# Substitutions in a minibinder against a winged helix-turn-helix protein

The target is a winged helix-turn-helix domain-containing protein from Hyphomicrobiales.

Target sequence: MQPDCTCPVCGSSVTEIPVTILPERGMVVANGRFANLTGHEMLILQRLAEVFPRVLSKEAALEWMYQFNPDEEPEIKIIDVYVCKVRKKLAPIGVRIDTLWGKGYALAISSKPQIVSEAA

Starting binder sequence: DEEMELFLEFLEYVKKKDLPEKAEKFLEFYQRYLEFMRNGPDDDEEFEKLALELAGIKQEIDAEFAKFQEAREKEKNN

Predicted structure:
Amino acid sequence: MQPDCTCPVCGSSVTEIPVTILPERGMVVANGRFANLTGHEMLILQRLAEVFPRVLSKEAALEWMYQFNPDEEPEIKIIDVYVCKVRKKLAPIGVRIDTLWGKGYALAISSKPQIVSEAA
Amino acid sequence: DEEMELFLEFLEYVKKKDLPEKAEKFLEFYQRYLEFMRNGPDDDEEFEKLALELAGIKQEIDAEFAKFQEAREKEKNN
Repeated sequence: MQPDCTCPVCGSSVTEIPVTILPERGMVVANGRFANLTGHEMLILQRLAEVFPRVLSKEAALEWMYQFNPDEEPEIKIIDVYVCKVRKKLAPIGVRIDTLWGKGYALAISSKPQIVSEAA
Repeated sequence: DEEMELFLEFLEYVKKKDLPEKAEKFLEFYQRYLEFMRNGPDDDEEFEKLALELAGIKQEIDAEFAKFQEAREKEKNN
């Protein structure tokens, strides 16, 4: 909590803006902006968010994405491709992904993302 | 920053164990990877082709990096 950041003009508290993920809409919101992700891109982002701040291994990401379609599981390097695509789409909204060589990937952000499900 | 310093340490490890050609290949990859992250092509097909090419080389790096880290940990433990 950042209790002592007060705007001298408007008097409101200034807090960190969390990253919000809306999986059913394929949408990520941060820093007053948004980005749209495809199905596979969203799956990998959701897992990165769930394990934050820990590293997500490529093996774990692949298992997560294809757990219901194991016969369609591609080569592990496809995780690197999906991460590149997610990075490209999230850079404009200030959400970064770190590469941990030999281990996997982690979100490079200040706090755990909120995942908001639209209940039916 | 810390990841770059660790990668440079990794390249020295590769030089000491292997021919300098492999270390040069990995350095060239690292430079291409950084440039791709900054200025990757806007075209989706071109972007995906390049990302897949880089991913192929990254598999080699990840495998060697795992060995490097195991060696590094053994030296720390005794």

All structures and outcomes here come from computed predictions, and none has been measured.

## Aspartate 42 to tyrosine

This substitution in a binder loop brings a large predicted loss. Asp42 hydrogen-bonds to target Lys88 through the backbone, whereas the mutant has no reliable placement on the target. A backbone bond needs no particular side chain, so the bulky ring may instead disturb the loop. The starting sequence remains the working design.

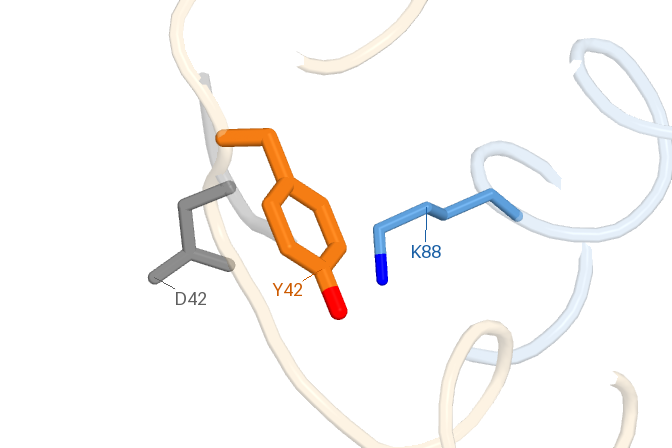
Aspartate 42 to tyrosine beside target Lys88, with the old side chain gray, the new one orange and target residues blue. Dashes in these pictures mark polar contacts in a single prediction; the text counts only contacts that most of the models share.

## Glutamate 48 to arginine and leucine 52 to alanine

Together, these substitutions in the binder's third helix cause a large predicted loss. Glu48 forms a salt bridge with target Lys85, and Leu52 rests on target Lys77 and Val81. The mutant cannot be placed with confidence. Charge repulsion, reduced hydrophobic packing or both could be responsible.

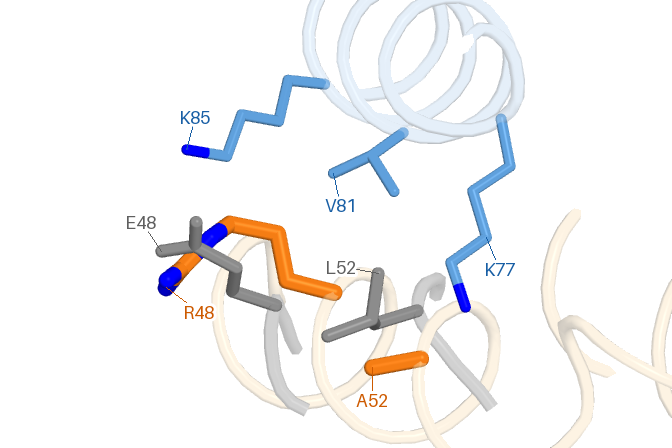
Glutamate 48 to arginine and leucine 52 to alanine, overlaid on the earlier pose, with target Lys77, Val81 and Lys85.

## Phenylalanine 29 to methionine and aspartate 62 to proline

A large predicted loss follows. Phe29, in the second helix, lies against target Trp101. Asp62, in the third, pairs with target Lys58 and hydrogen-bonds to the backbone of target Gly102. The mutant finds no convincing pose. Proline cannot supply those polar interactions and tends to break helices, though the methionine may contribute too.

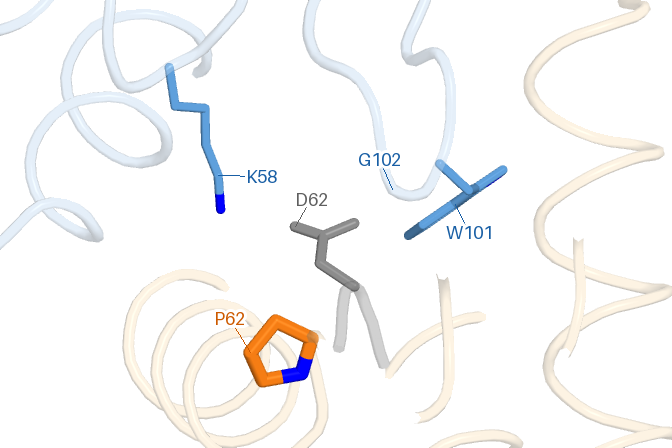
Aspartate 62 to proline, overlaid on the earlier pose, with target Lys58, Trp101 and Gly102.

## Phenylalanine 29 to leucine and phenylalanine 65 to serine

This mutant shows a large predicted loss. The two phenylalanines reach target Trp101 from the second and third helices, and without them the binding pose is uncertain. Smaller side chains probably leave the tryptophan poorly enclosed.

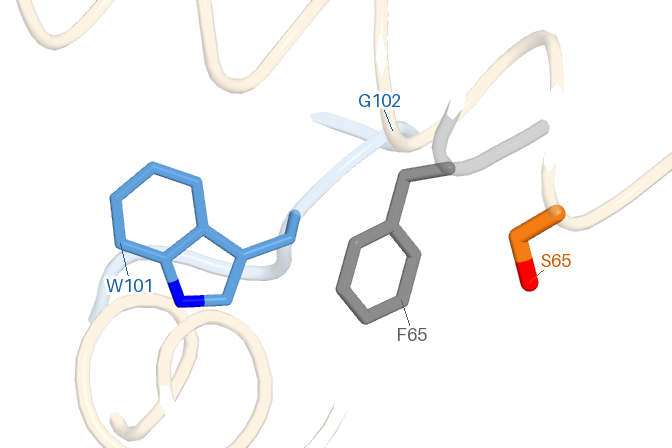
Phenylalanine 65 to serine, overlaid on the earlier pose, with target Trp101 and Gly102.

## Isoleucine 61 to valine

Shortening this third-helix side chain yields a predicted gain. Both residues touch target Trp101, so the contacts alone do not explain it. Valine, one carbon smaller, may let the ring settle more comfortably. Val61 enters the working design.

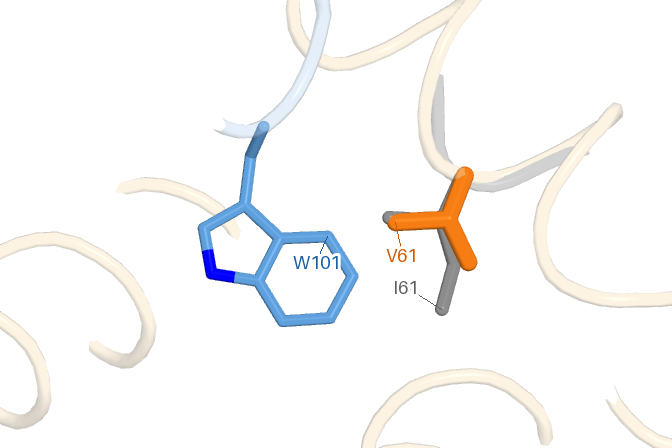
Isoleucine 61 to valine beside target Trp101.

## Phenylalanine 65 to tyrosine

The prediction is essentially unchanged. Tyrosine meets target Trp101 from the third helix just as phenylalanine does, suggesting that the ring supplies the useful contact and the hydroxyl adds little. Phe65 stays.

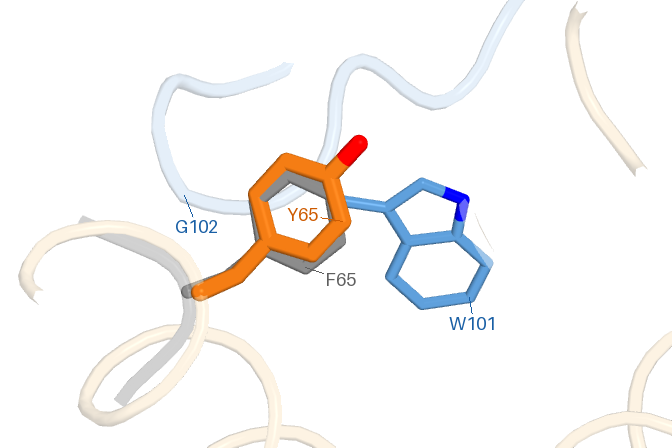
Phenylalanine 65 to tyrosine near target Trp101 and Gly102.

## Glycine 40 to methionine and glycine 56 to glutamate

The pair produces a predicted gain. Gly40, in the loop, has no lasting target contact, while Met40 lies against target Lys88. Gly56, in the third helix, only grazes target Lys77, while Glu56 packs against it and forms a salt bridge.

Lysine offers both a hydrocarbon stem and a positive tip, so either new partner could help. Both join the working design.

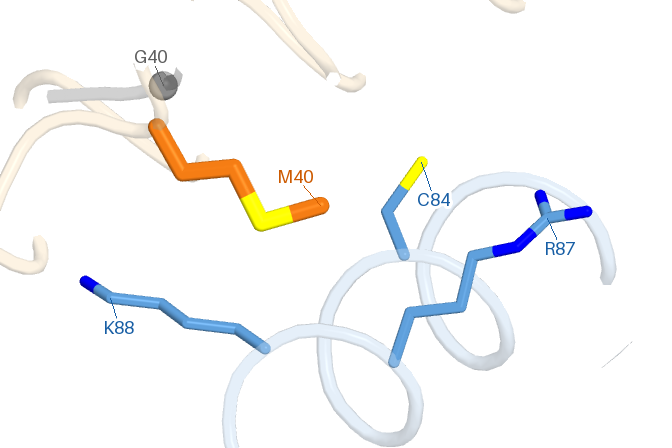
Glycine 40 to methionine near target Cys84, Arg87 and Lys88.

## Methionine 37 to leucine

This second-helix substitution is predicted to be neutral. Leucine takes over the packing against target Arg87, whose long stem apparently accepts either hydrophobic shape. The working design keeps Met37.

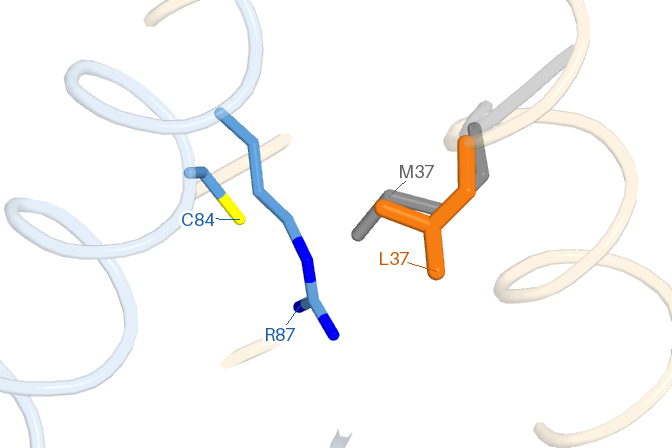
Methionine 37 to leucine near target Cys84 and Arg87.

## Phenylalanine 29 to methionine

On its own, this substitution gives a predicted loss. Methionine still reaches target Trp101, but a flexible chain probably supports the tryptophan less well than a flat, rigid ring. Phe29 is retained.

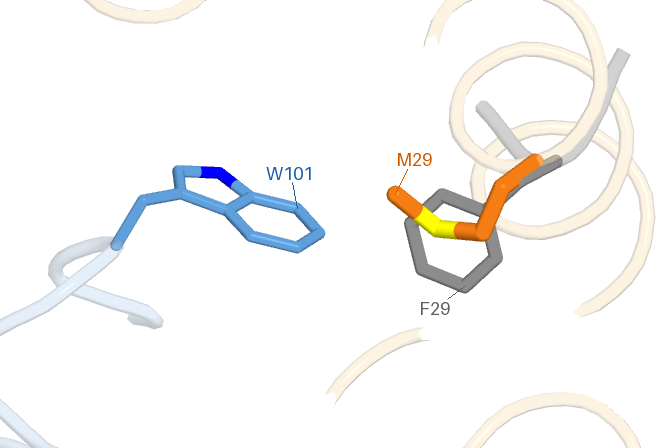
Phenylalanine 29 to methionine beside target Trp101.

## Tyrosine 30 to glutamine and tyrosine 33 to histidine

Replacing both second-helix tyrosines leads to a large predicted loss. Each packs against target Trp101, and Tyr33 also hydrogen-bonds to target Arg87 and Thr99. The mutant adopts a different pose, in which neither replacement holds a target contact. Smaller, more polar side chains seem a poor lining for the tryptophan's pocket.

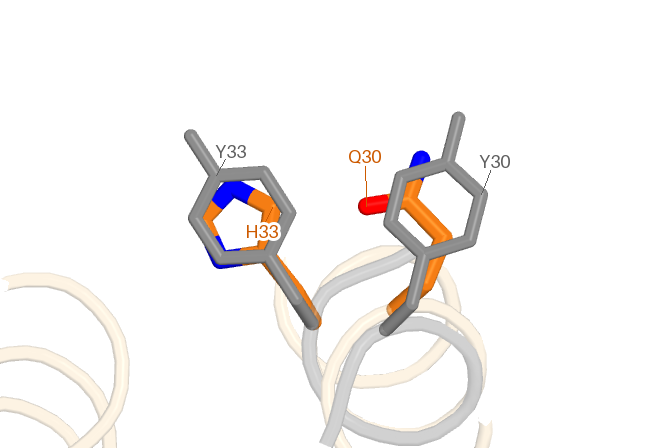
Tyrosine 30 to glutamine and tyrosine 33 to histidine, with the old binder overlaid on the new pose and no target residue near enough to show.

## Glutamate 64 to tyrosine

There is no appreciable predicted gain or loss. Neither side chain at this third-helix position engages the target consistently, so the added ring has no evident partner. Glu64 stays.

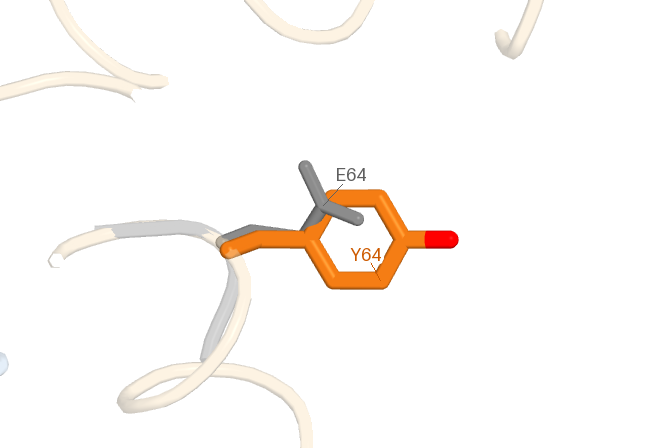
Glutamate 64 to tyrosine, with no target residue near enough to show.

## Tyrosine 33 to leucine and proline 41 to tyrosine

The result is a large predicted loss. Leu33 still touches target Trp101 but cannot hydrogen-bond to target Arg87 and Thr99. In the loop, Tyr41 preserves proline's backbone hydrogen bond to target Lys88.

Elsewhere, binder Met40 leaves target Lys88, and binder Lys58 and Asp62 lose their hydrogen bonds to target Tyr105 and Gly102, respectively. Removing the aromatic ring or the stiffening proline may have loosened the whole fit.

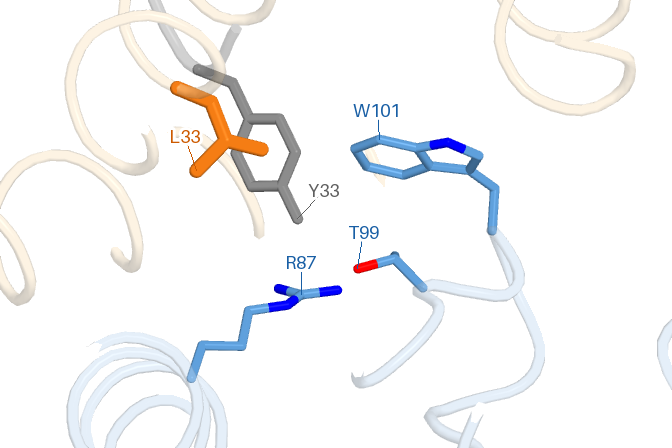
Tyrosine 33 to leucine near target Arg87, Thr99 and Trp101.

## Valine 61 to isoleucine

Restoring the original residue causes a predicted loss. Contact with target Trp101 persists, but binder Leu52 no longer packs against target Lys77. The extra carbon may nudge the third helix, consistent with the earlier preference for valine. Val61 remains.

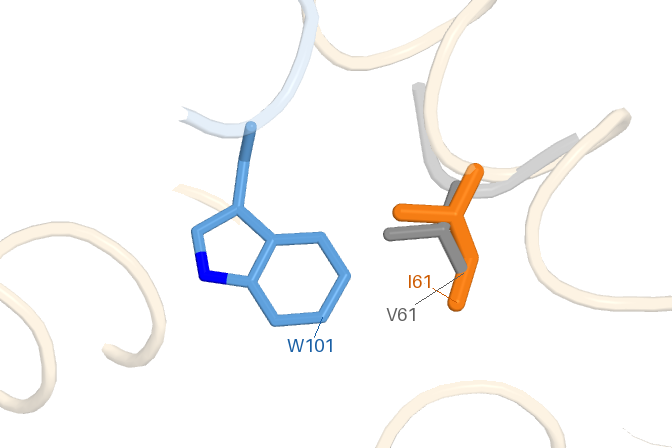
Valine 61 to isoleucine beside target Trp101.

## Tyrosine 33 to phenylalanine and aspartate 42 to lysine

This mutant comes out about level with the working design and is not adopted. Phe33 keeps the packing on target Trp101 without the hydrogen bonds to target Arg87 and Thr99. Lys42 only brushes target Lys88, giving up the backbone bond.

Unless the substitutions offset each other, these bonds are dispensable. The ring at position 33 probably matters more than its hydroxyl, and position 42 does not strictly need a negative charge.

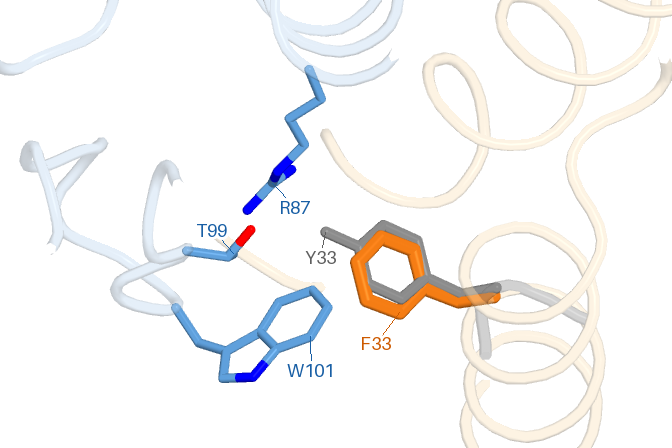
Tyrosine 33 to phenylalanine near target Arg87, Thr99 and Trp101.

## Methionine 37 to arginine and aspartate 42 to proline

These substitutions amount to a predicted loss. Arg37 still packs against target Arg87 but puts two positive charges close together, while Pro42 maintains the backbone hydrogen bond to target Lys88. Repulsion is a plausible cause, although proline could also strain the loop.

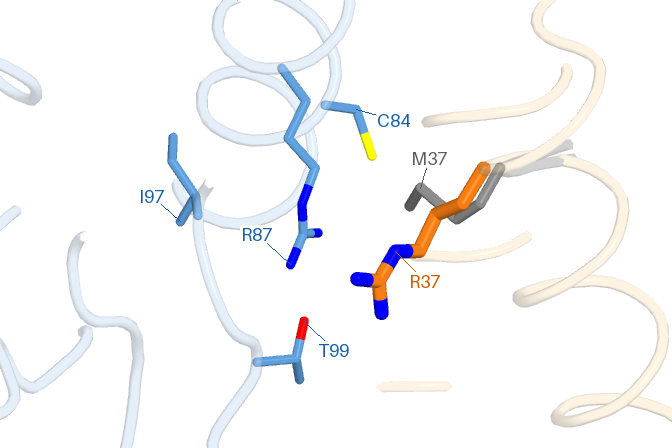
Methionine 37 to arginine near target Cys84, Arg87, Ile97 and Thr99.

## Aspartate 18 to glycine and glutamine 69 to leucine

Here the outcome is a predicted gain. Position 18, in a loop, makes no regular target contact before or after. In the third helix, Gln69 merely skims target Trp101 and Lys103, whereas Leu69 packs against that lysine. Hydrophobic contact with its stem may explain the gain, but an indirect effect of glycine cannot be excluded. The working design takes both.

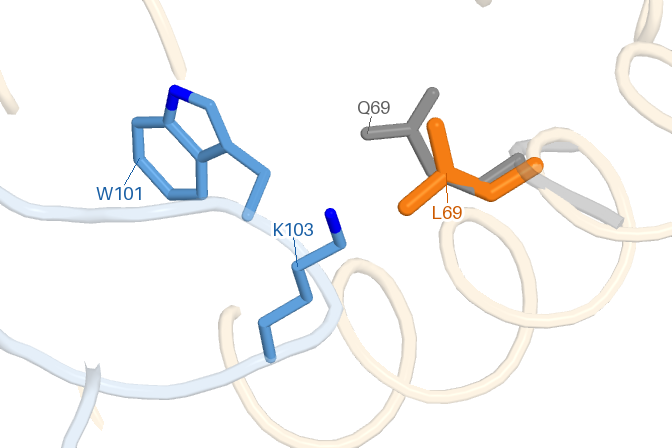
Glutamine 69 to leucine near target Trp101 and Lys103.

## Alanine 66 to valine

This third-helix substitution incurs a large predicted loss. Ala66 lightly touches target Gly102, while the mutant shifts to another pose where Val66 has no stable target contact. A branched side chain may not fit so close to the target's loop.

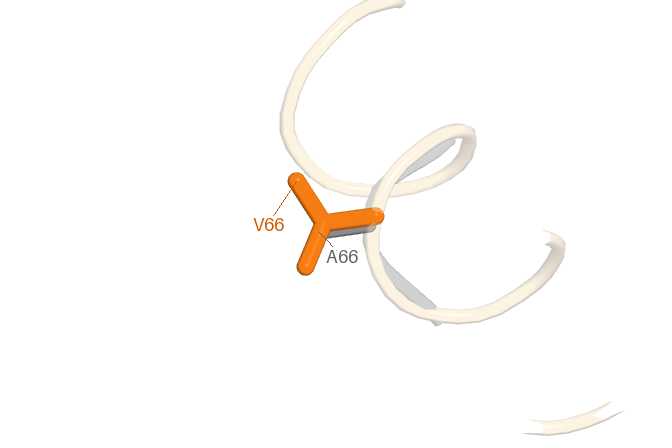
Alanine 66 to valine, with the old binder overlaid on the new pose and no target residue near enough to show.

## Lysine 17 to glutamate and aspartate 42 to glutamate

The combination gives a large predicted loss. Position 17, in the first helix, has no steady target contact with either residue. The pose changes, and position 42 trades its backbone bond to target Lys88 for one to target Lys85. Glu42 also touches target Thr38, forms a salt bridge with target Lys89 and approaches the like charge of target Glu41.

These new contacts evidently do not make up for the original arrangement, and it is unclear which substitution drives the shift.

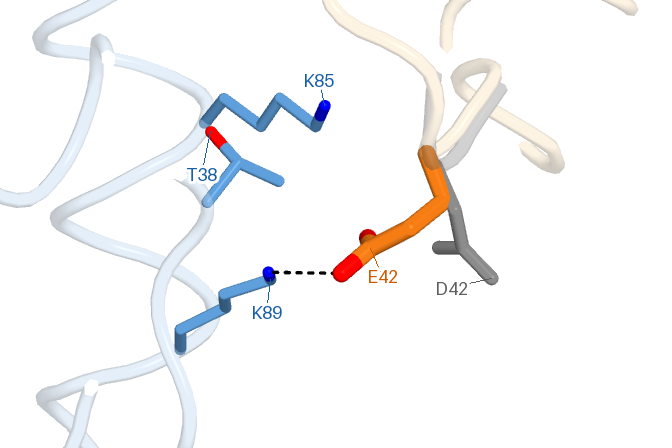
Aspartate 42 to glutamate, with the old binder overlaid on the new pose, near target Thr38, Lys85 and Lys89.

## Arginine 38 to lysine and alanine 63 to glutamate

The predicted effect is negligible. These positions, in the second and third helices, lack consistent target contacts before and after. Binder Gln59 loses its packing on target Lys77 at little apparent cost. Neither substitution is kept.

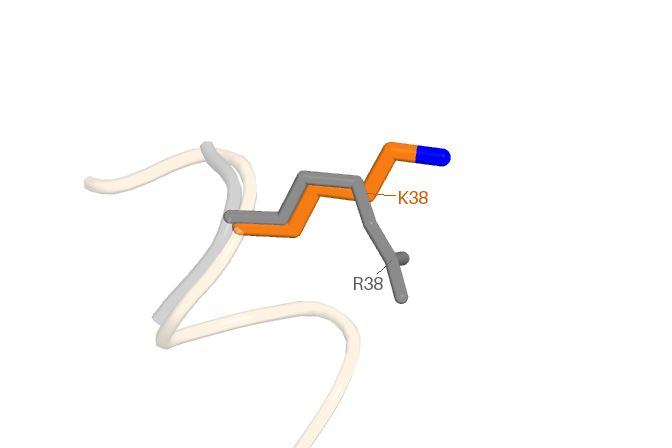
Arginine 38 to lysine, with no target residue near enough to show.

## The final design

The best design carries aspartate 18 to glycine, glycine 40 to methionine, glycine 56 to glutamate, isoleucine 61 to valine and glutamine 69 to leucine. It shows a large predicted gain over the start, and its interface is modelled with confidence.

Final binder sequence: DEEMELFLEFLEYVKKKGLPEKAEKFLEFYQRYLEFMRNMPDDDEEFEKLALELAEIKQEVDAEFAKFLEAREKEKNN

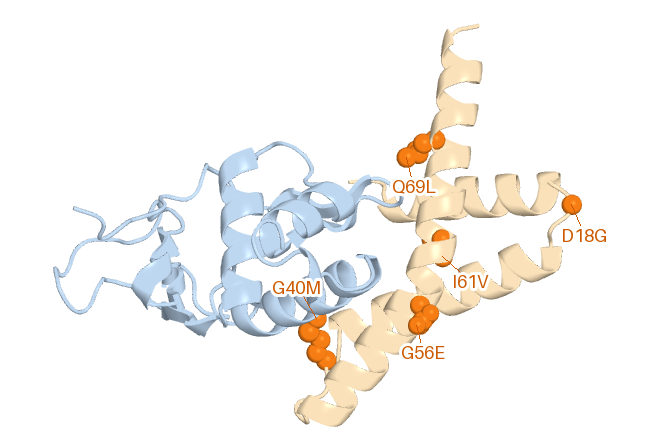
The final complex, with the target pale blue, the binder pale orange and side chains that differ from the start as orange spheres.

## What this target wants from a binder

Above all, the predictions favor a largely aromatic pocket around Trp101 in the target's loop, built from binder Phe7, Phe29, Tyr30, Tyr33, Val61 and Phe65. Position 29 prefers phenylalanine to methionine, while positions 33 and 65 appear to accept either phenylalanine or tyrosine. Nearby, small residues fit best: valine at 61 and alanine at 66.

Along the target's helix from Lys77 to Lys88, the favored design combines hydrophobic packing with complementary charge. Binder Phe36, Phe47, Ala51 and Leu52 cover the patch around target Val81 and Cys84. Methionine or leucine at 37 suits target Arg87, and binder Glu48 pairs with target Lys85. At the other edge, binder Lys58 and Asp62 pair with target Asp80 and Lys58, respectively. Binder Met40, Glu56 and Leu69 add contacts to target Lys88, Lys77 and Lys103, although none was tested alone.

The predictions argue against stripping rings from the tryptophan pocket, crowding positions 61 and 66, or putting tyrosine at 42. On the less certain evidence of paired substitutions, they also disfavor proline within the third helix and positive charges facing target Lys85 or Arg87.